Mutating a minibinder against a dinitrogenase cofactor biosynthesis domain

The target is a bacterial dinitrogenase iron-molybdenum cofactor biosynthesis domain-containing protein.

Target sequence: MQIEHTKRPNVAVASFSGIEVDLHIGHARQLLIYGPGENGVVSMLGARSTPEPGGGEARWKALAEVLTDCFALLTSGAGPKPIKVLEDQDIDVFITEGNIKGAVDIVFGGGK

Starting binder: NGQLERDRRRLRELDRQLYRMAKRIRASSGPSRAELREVYRARAEYLPLLMKVQRAEREEAAQ

Structure prediction before any mutation:
């Protein structure tokens, strides 16, 4: 079985400012989507609305459905429930802060 | 060329504005409606401009 590198090619980012990873997932009304696009260069592809607050686990399952093309979520904070639900759907949750471009570069394998 | 460079300059200006506003809000006990409106206004300009610049840079690199 080959590992398919494009099955979930994108990363979702919780950002209040639009320039840093600075927003807790519980407060995110939209997420910024970063990915290689058609040309393979990682860039911001757009933004997506998140499910309305409330609803408990159902909210997080709905979020996972919004992010079927993402392998990861970058956020400044998340409780154990959203982490569990998202990771069950193959979306890794990274708790981090700082410049989005740097954080995204690390996640896509750039590292230092 | 000229337009791309102007757009890059504006993008850097918005980046600085967003950084300062976000830092101030994180240091406070809660943002006012006016502070939130300023961030959302700047963000509303910043994100589409970022996508525009990214597209132009890709097109330039492909030529």

Every structure and binding change here is a computational prediction, not an experimental observation.

Trial 1. Problem: Would you expect R26K, M51L and R58T to help this binder engage the target? Solution: No, they are predicted to hinder engagement. In the starting binder, R26 on helix 1 forms a salt bridge with target E20. On helix 2, M51 packs against target M44 and G46, while R58 touches target N39 and hydrogen-bonds to target S43. The variant cannot be placed reliably, so its contacts are unknown and no single mutation can be blamed. The start remains the working design.

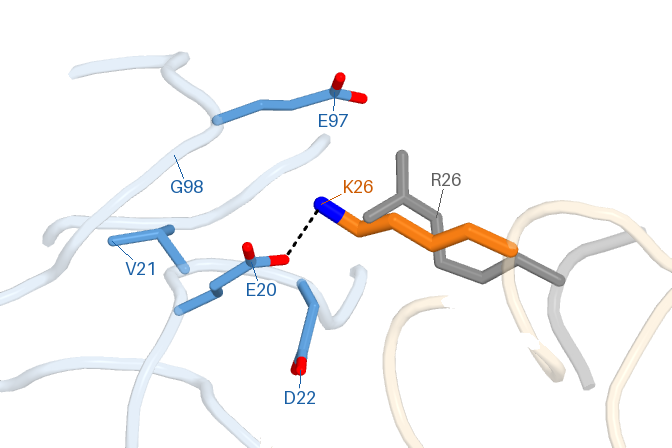
R26K near target E20 and D22, with the old side chain gray, the new one orange and target residues blue. Dashes in these pictures mark polar contacts in a single prediction; the discussion ignores those that don't recur across predictions.

Trial 2. Problem: Tell me whether the A22N, L47H, M51W variant gains or loses affinity for the target. Solution: It loses predicted affinity, and no dependable binding arrangement emerges. Binder A22 rests against target F16, while L47 covers L32 and M44 on the target's strands. Polar groups at these nonpolar contacts may be costly, as may a bulky tryptophan in place of the flexible M51. The mutations are dropped.

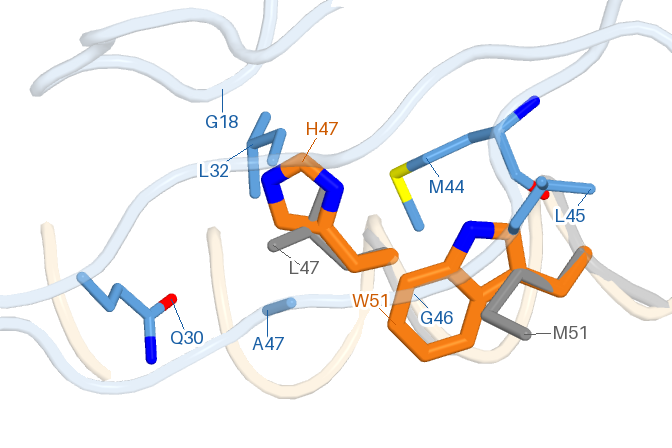
L47H and M51W, laid onto the earlier design's pose, near target L32, M44 and G46.

Trial 3. Problem: Tighter or looser binding after A22K, R43N and R58W? Solution: Looser, the model predicts, and it leaves the binder's position uncertain. In the working design, R43 reaches from helix 2 to hydrogen-bond with the backbone of target S15 and F16, and with target Q30. Asparagine is probably too short to span these partners, though the larger side chain at 22 or the ring at 58 could also contribute. None is kept.

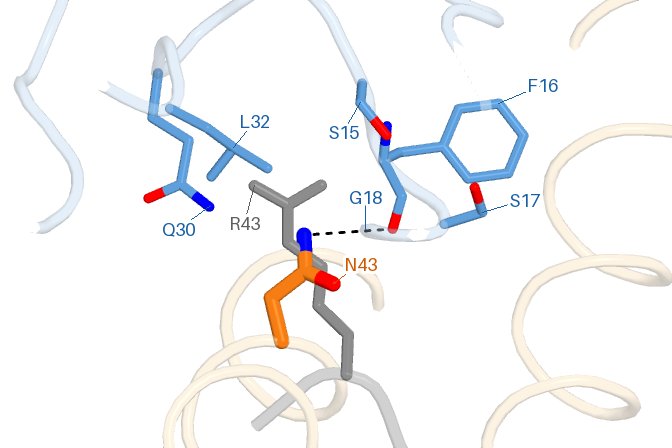
R43N beside target S15, F16 and Q30.

Trial 4. Problem: Say what A22M, L36F and R43L do to the interaction with the target. Solution: They loosen the modelled interaction, leaving no trustworthy complex. Binder A22 and L36 both touch target F16, and enlarging them together may crowd its ring. Leucine at 43 also lacks the side-chain donors that arginine uses for hydrogen bonding. The working design stays as it is.

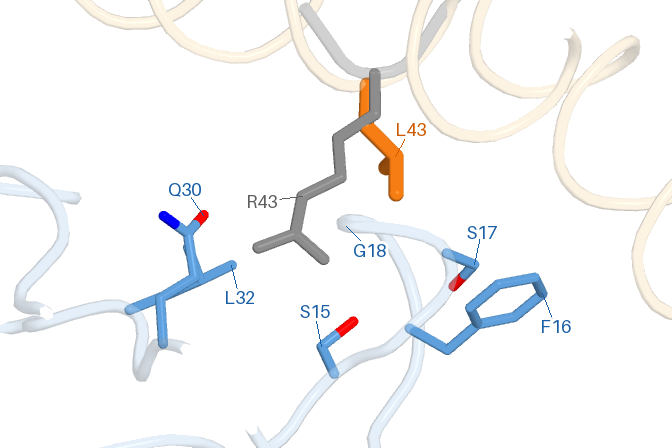
R43L, laid onto the earlier design's pose, near target S15, F16 and Q30.

Trial 5. Problem: Suppose Q17A, V39F and Y40E were introduced into the binder. What would happen to its binding? Solution: It is predicted to weaken. Binder Q17 has no steady contact with the target, but V39 sits against target F16 and Y40 grazes it. A charge beside that ring, or a poorly suited phenylalanine at 39, might explain the loss, although the variant's placement is too uncertain to tell. All three are discarded.

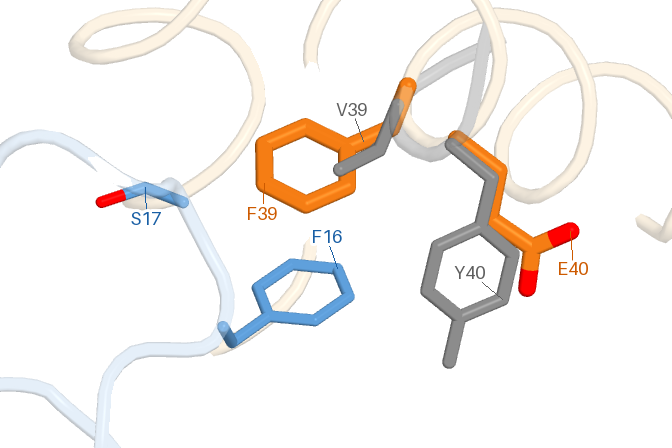
V39F and Y40E, laid onto the earlier design's pose, near target F16 and S17.

Trial 6. Problem: Compared with the working design, does the R33P version have improved binding? Solution: No, predicted binding declines, and the model finds no convincing fit. R33, at the start of binder helix 2, makes no lasting contact with the target, so the contacts do not explain this result. Proline restricts the backbone and might alter the turn between the helices. R33 stays.

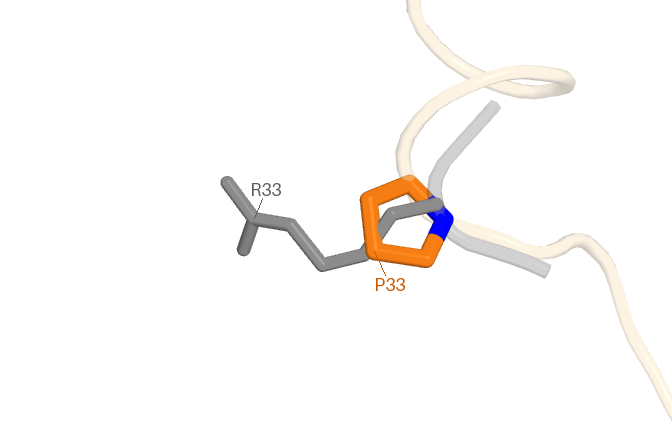
R33P, with no target residue close enough to be drawn.

Trial 7. Problem: Would you expect A22Y to help the binder engage the target? Solution: No, on its own it should hinder engagement, according to the prediction. The small methyl group of binder A22 lies against target F16, whereas the tyrosine variant has no well-defined position on the target. Room at 22 seems limited, which also fits the setbacks in trials with asparagine, lysine and methionine there. Alanine is retained.

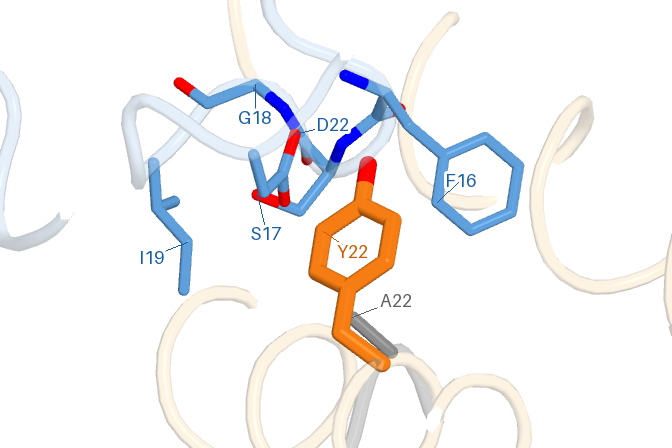
A22Y, laid onto the earlier design's pose, near target F16, S17 and I19.

Trial 8. Problem: Does the L18N, M51I, R58T variant gain or lose affinity? Solution: It loses computed affinity and cannot be positioned with confidence. Binder L18 packs against target I19, a nonpolar partner with little to offer asparagine. Branched isoleucine may also lie less comfortably than methionine across target M44 and G46, and threonine shortens the reach of position 58. These effects cannot be separated, and the working design is unchanged.

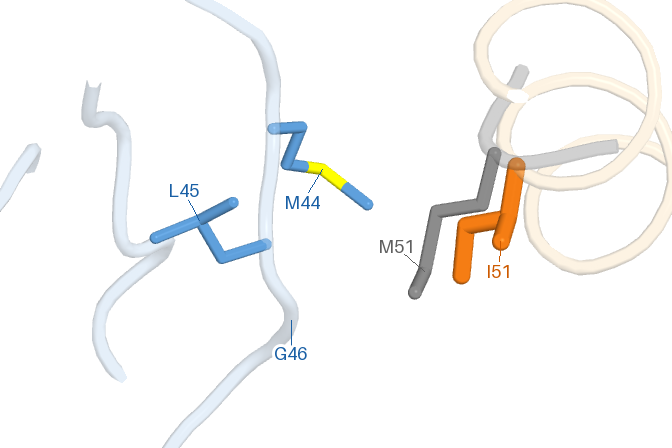
M51I, laid onto the earlier design's pose, beside target M44, L45 and G46.

Trial 9. Problem: Tighter or looser binding after D15E, V39H and P48A? Solution: Much tighter, as modelled. Where binder V39 only packed against target F16, H39 also hydrogen-bonds to its backbone and touches target S17. Binder A22 now reaches target S17 too, and Y40 settles against target F16. E15 touches target I19 as D15 did. Position 48 has no steady target contact either way, but replacing proline may steady helix 2. The histidine is an appealing explanation, yet the credit belongs to the set, which enters the working design.

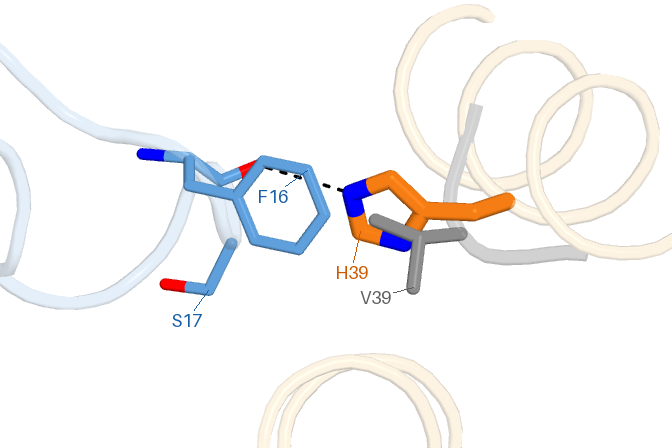
V39H beside target F16 and S17.

Trial 10. Problem: What do Y19K, S32P and H39F do to the interaction? Solution: They greatly loosen it in the prediction. Binder K19 keeps the tyrosine's contact with target I19 and turns packing on target E20 into a salt bridge, and R26 gains contact with target F16. However, F39, while still touching target F16 and S17, cannot make the histidine's backbone hydrogen bond, and binder Y40 loses its hold on that phenylalanine. Loop position 32 has no steady target contact before or after. The gains apparently fail to cover the losses, and the mutations are set aside.

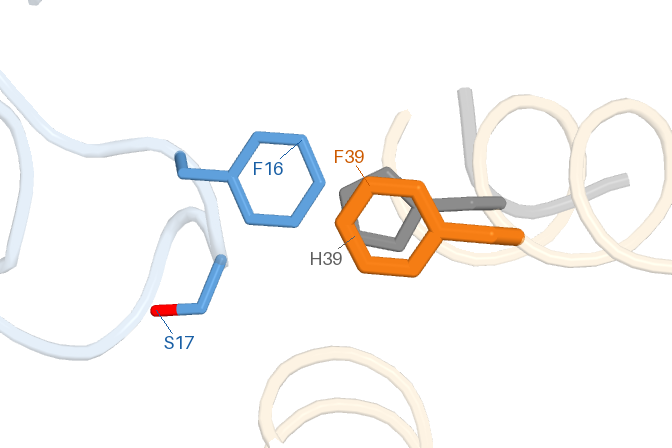
H39F beside target F16 and S17.

Trial 11. Problem: Suppose L18I were introduced. What would happen to binding? Solution: The model expects it to weaken sharply and offers no reliable complex. In the working design, binder L18 only brushes target S17 and I19, so the contacts hardly account for so large an effect. Isoleucine branches closer to the backbone, which might disturb helix 1 or its packing. Leucine stays.

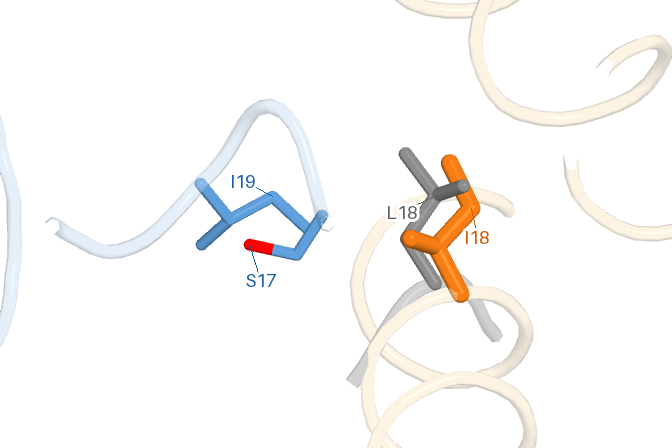
L18I near target S17 and I19.

Trial 12. Problem: Does the E15K, L47Q, Q54V version improve on the working design? Solution: No, predicted binding declines steeply, and the binder's placement becomes unclear. E15K reverses a charge next to target I19, and L47Q brings a polar amide to target L32 and M44. Binder Q54 packs against target S43 and M44 and hydrogen-bonds to the latter's backbone, a bond that valine's side chain cannot make. Any of these could matter, and none goes forward.

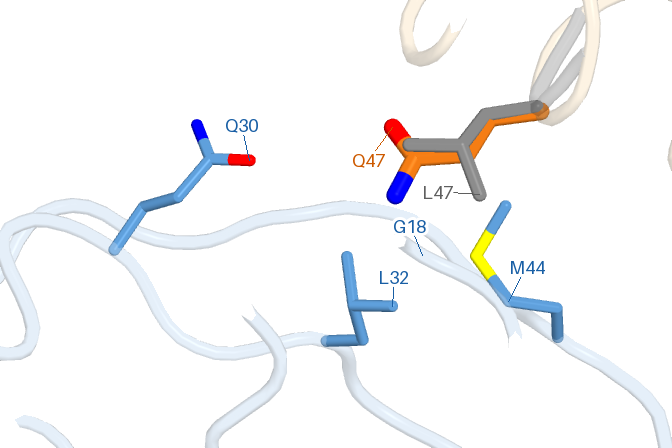
L47Q, laid onto the earlier design's pose, near target L32 and M44.

Trial 13. Problem: Would you expect R26Q to help engagement? Solution: Yes, it is predicted to help. By this stage, binder R26 has lost its original salt bridge and only skims target D22. Q26 packs against target F16 and hydrogen-bonds to the backbone of target D22, while binder M51 gains contact with target L45. The shorter, neutral amide appears to fit this spot better than the long, charged arginine. R26Q joins the working design.

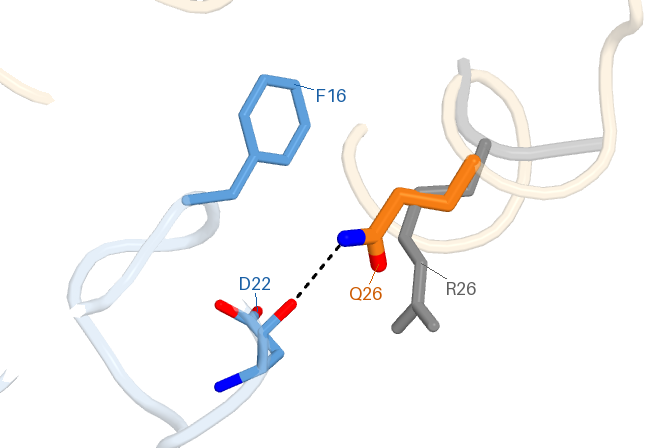
R26Q beside target F16 and D22.

Trial 14. Problem: Does the H39F, Y40M, L47T variant gain or lose affinity? Solution: It loses a great deal of predicted affinity, with no credible arrangement on the target. H39F removes the group that bonds to the backbone of target F16, Y40M takes away a ring that packs against that residue, and L47T offers less nonpolar surface to target L32 and M44. Phenylalanine at 39 has now appeared in three unfavorable trials, though never alone. The working design stands.

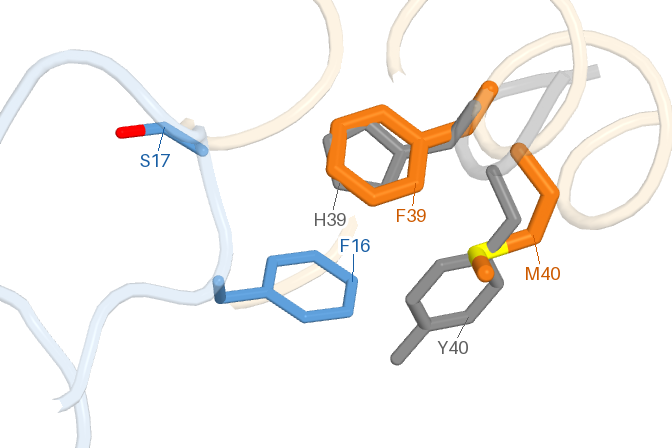
H39F and Y40M near target F16 and S17.

Trial 15. Problem: Tighter or looser binding after L47V? Solution: Looser, by prediction. Binder L47 touches both target L32 and M44, but the shorter valine reaches only M44. Other contacts go as well: binder H39 with target S17, binder M51 with target G46, and the hydrogen bond from binder R43 to the backbone of target F16. Leucine's reach seems to help seat helix 2, so being nonpolar is probably not enough here. L47 is kept.

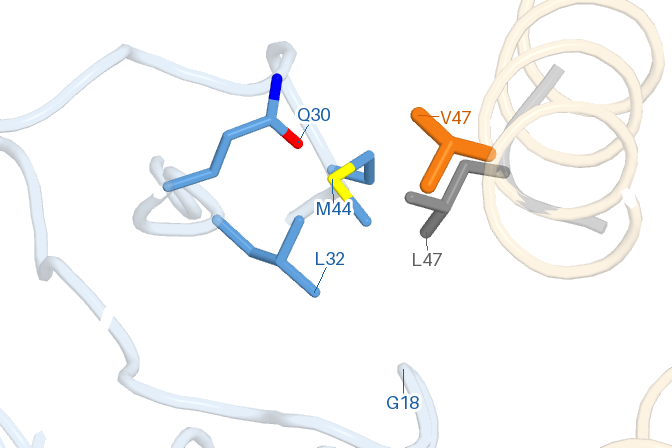
L47V near target L32 and M44.

Trial 16. Problem: Say what E5R, A22S and R58A do to the interaction. Solution: They tighten the computed interaction. Binder S22 is small enough to preserve alanine's contacts with target F16 and S17, and L18 now packs against target I19. Position 5 has no steady target contact in either form, and A58 only grazes target N39, against which arginine packed. The contacts do not clearly explain the gain, but they suggest that R58 is dispensable here. All three mutations are carried forward.

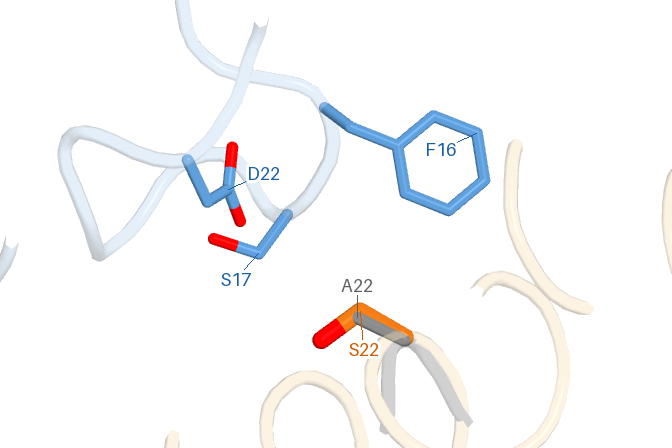
A22S beside target F16, S17 and D22.

The best design overall carries E5R, D15E, A22S, R26Q, V39H, P48A and R58A. It is predicted to bind far better than the start, with a confidently modelled interface.

Final binder: NGQLRRDRRRLRELERQLYRMSKRIQASSGPSRAELREHYRARAEYLALLMKVQRAEAEEAAQ

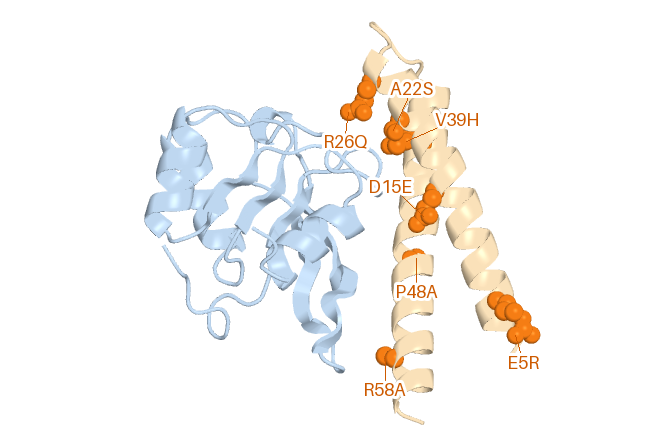
The final complex, with the target pale blue, the binder pale orange and side chains that differ from the start as orange spheres.

What does this target want from a binder? The predictions favor surrounding target F16 with a small alanine or serine at binder position 22, together with I25, Q26, H39 and Y40. They also favor side chains that hydrogen-bond to the target's backbone: Q26 to target D22, H39 and R43 to the loop around target F16, and Q54 to target M44. Binder L18, Y19 and Y46 supply nonpolar surface for target I19, and K23 pairs with target E20. On the target's strands, binder L47, L50 and M51 cover M44, with leucine at 47 long enough to reach target L32 too.

Single mutations argue against tyrosine at binder position 22, isoleucine at 18, proline at 33 and valine at 47. With less certainty, since the evidence comes from combined mutations, the predictions also disfavor phenylalanine at 39, polar residues at 47, and replacing R43, M51 or Q54.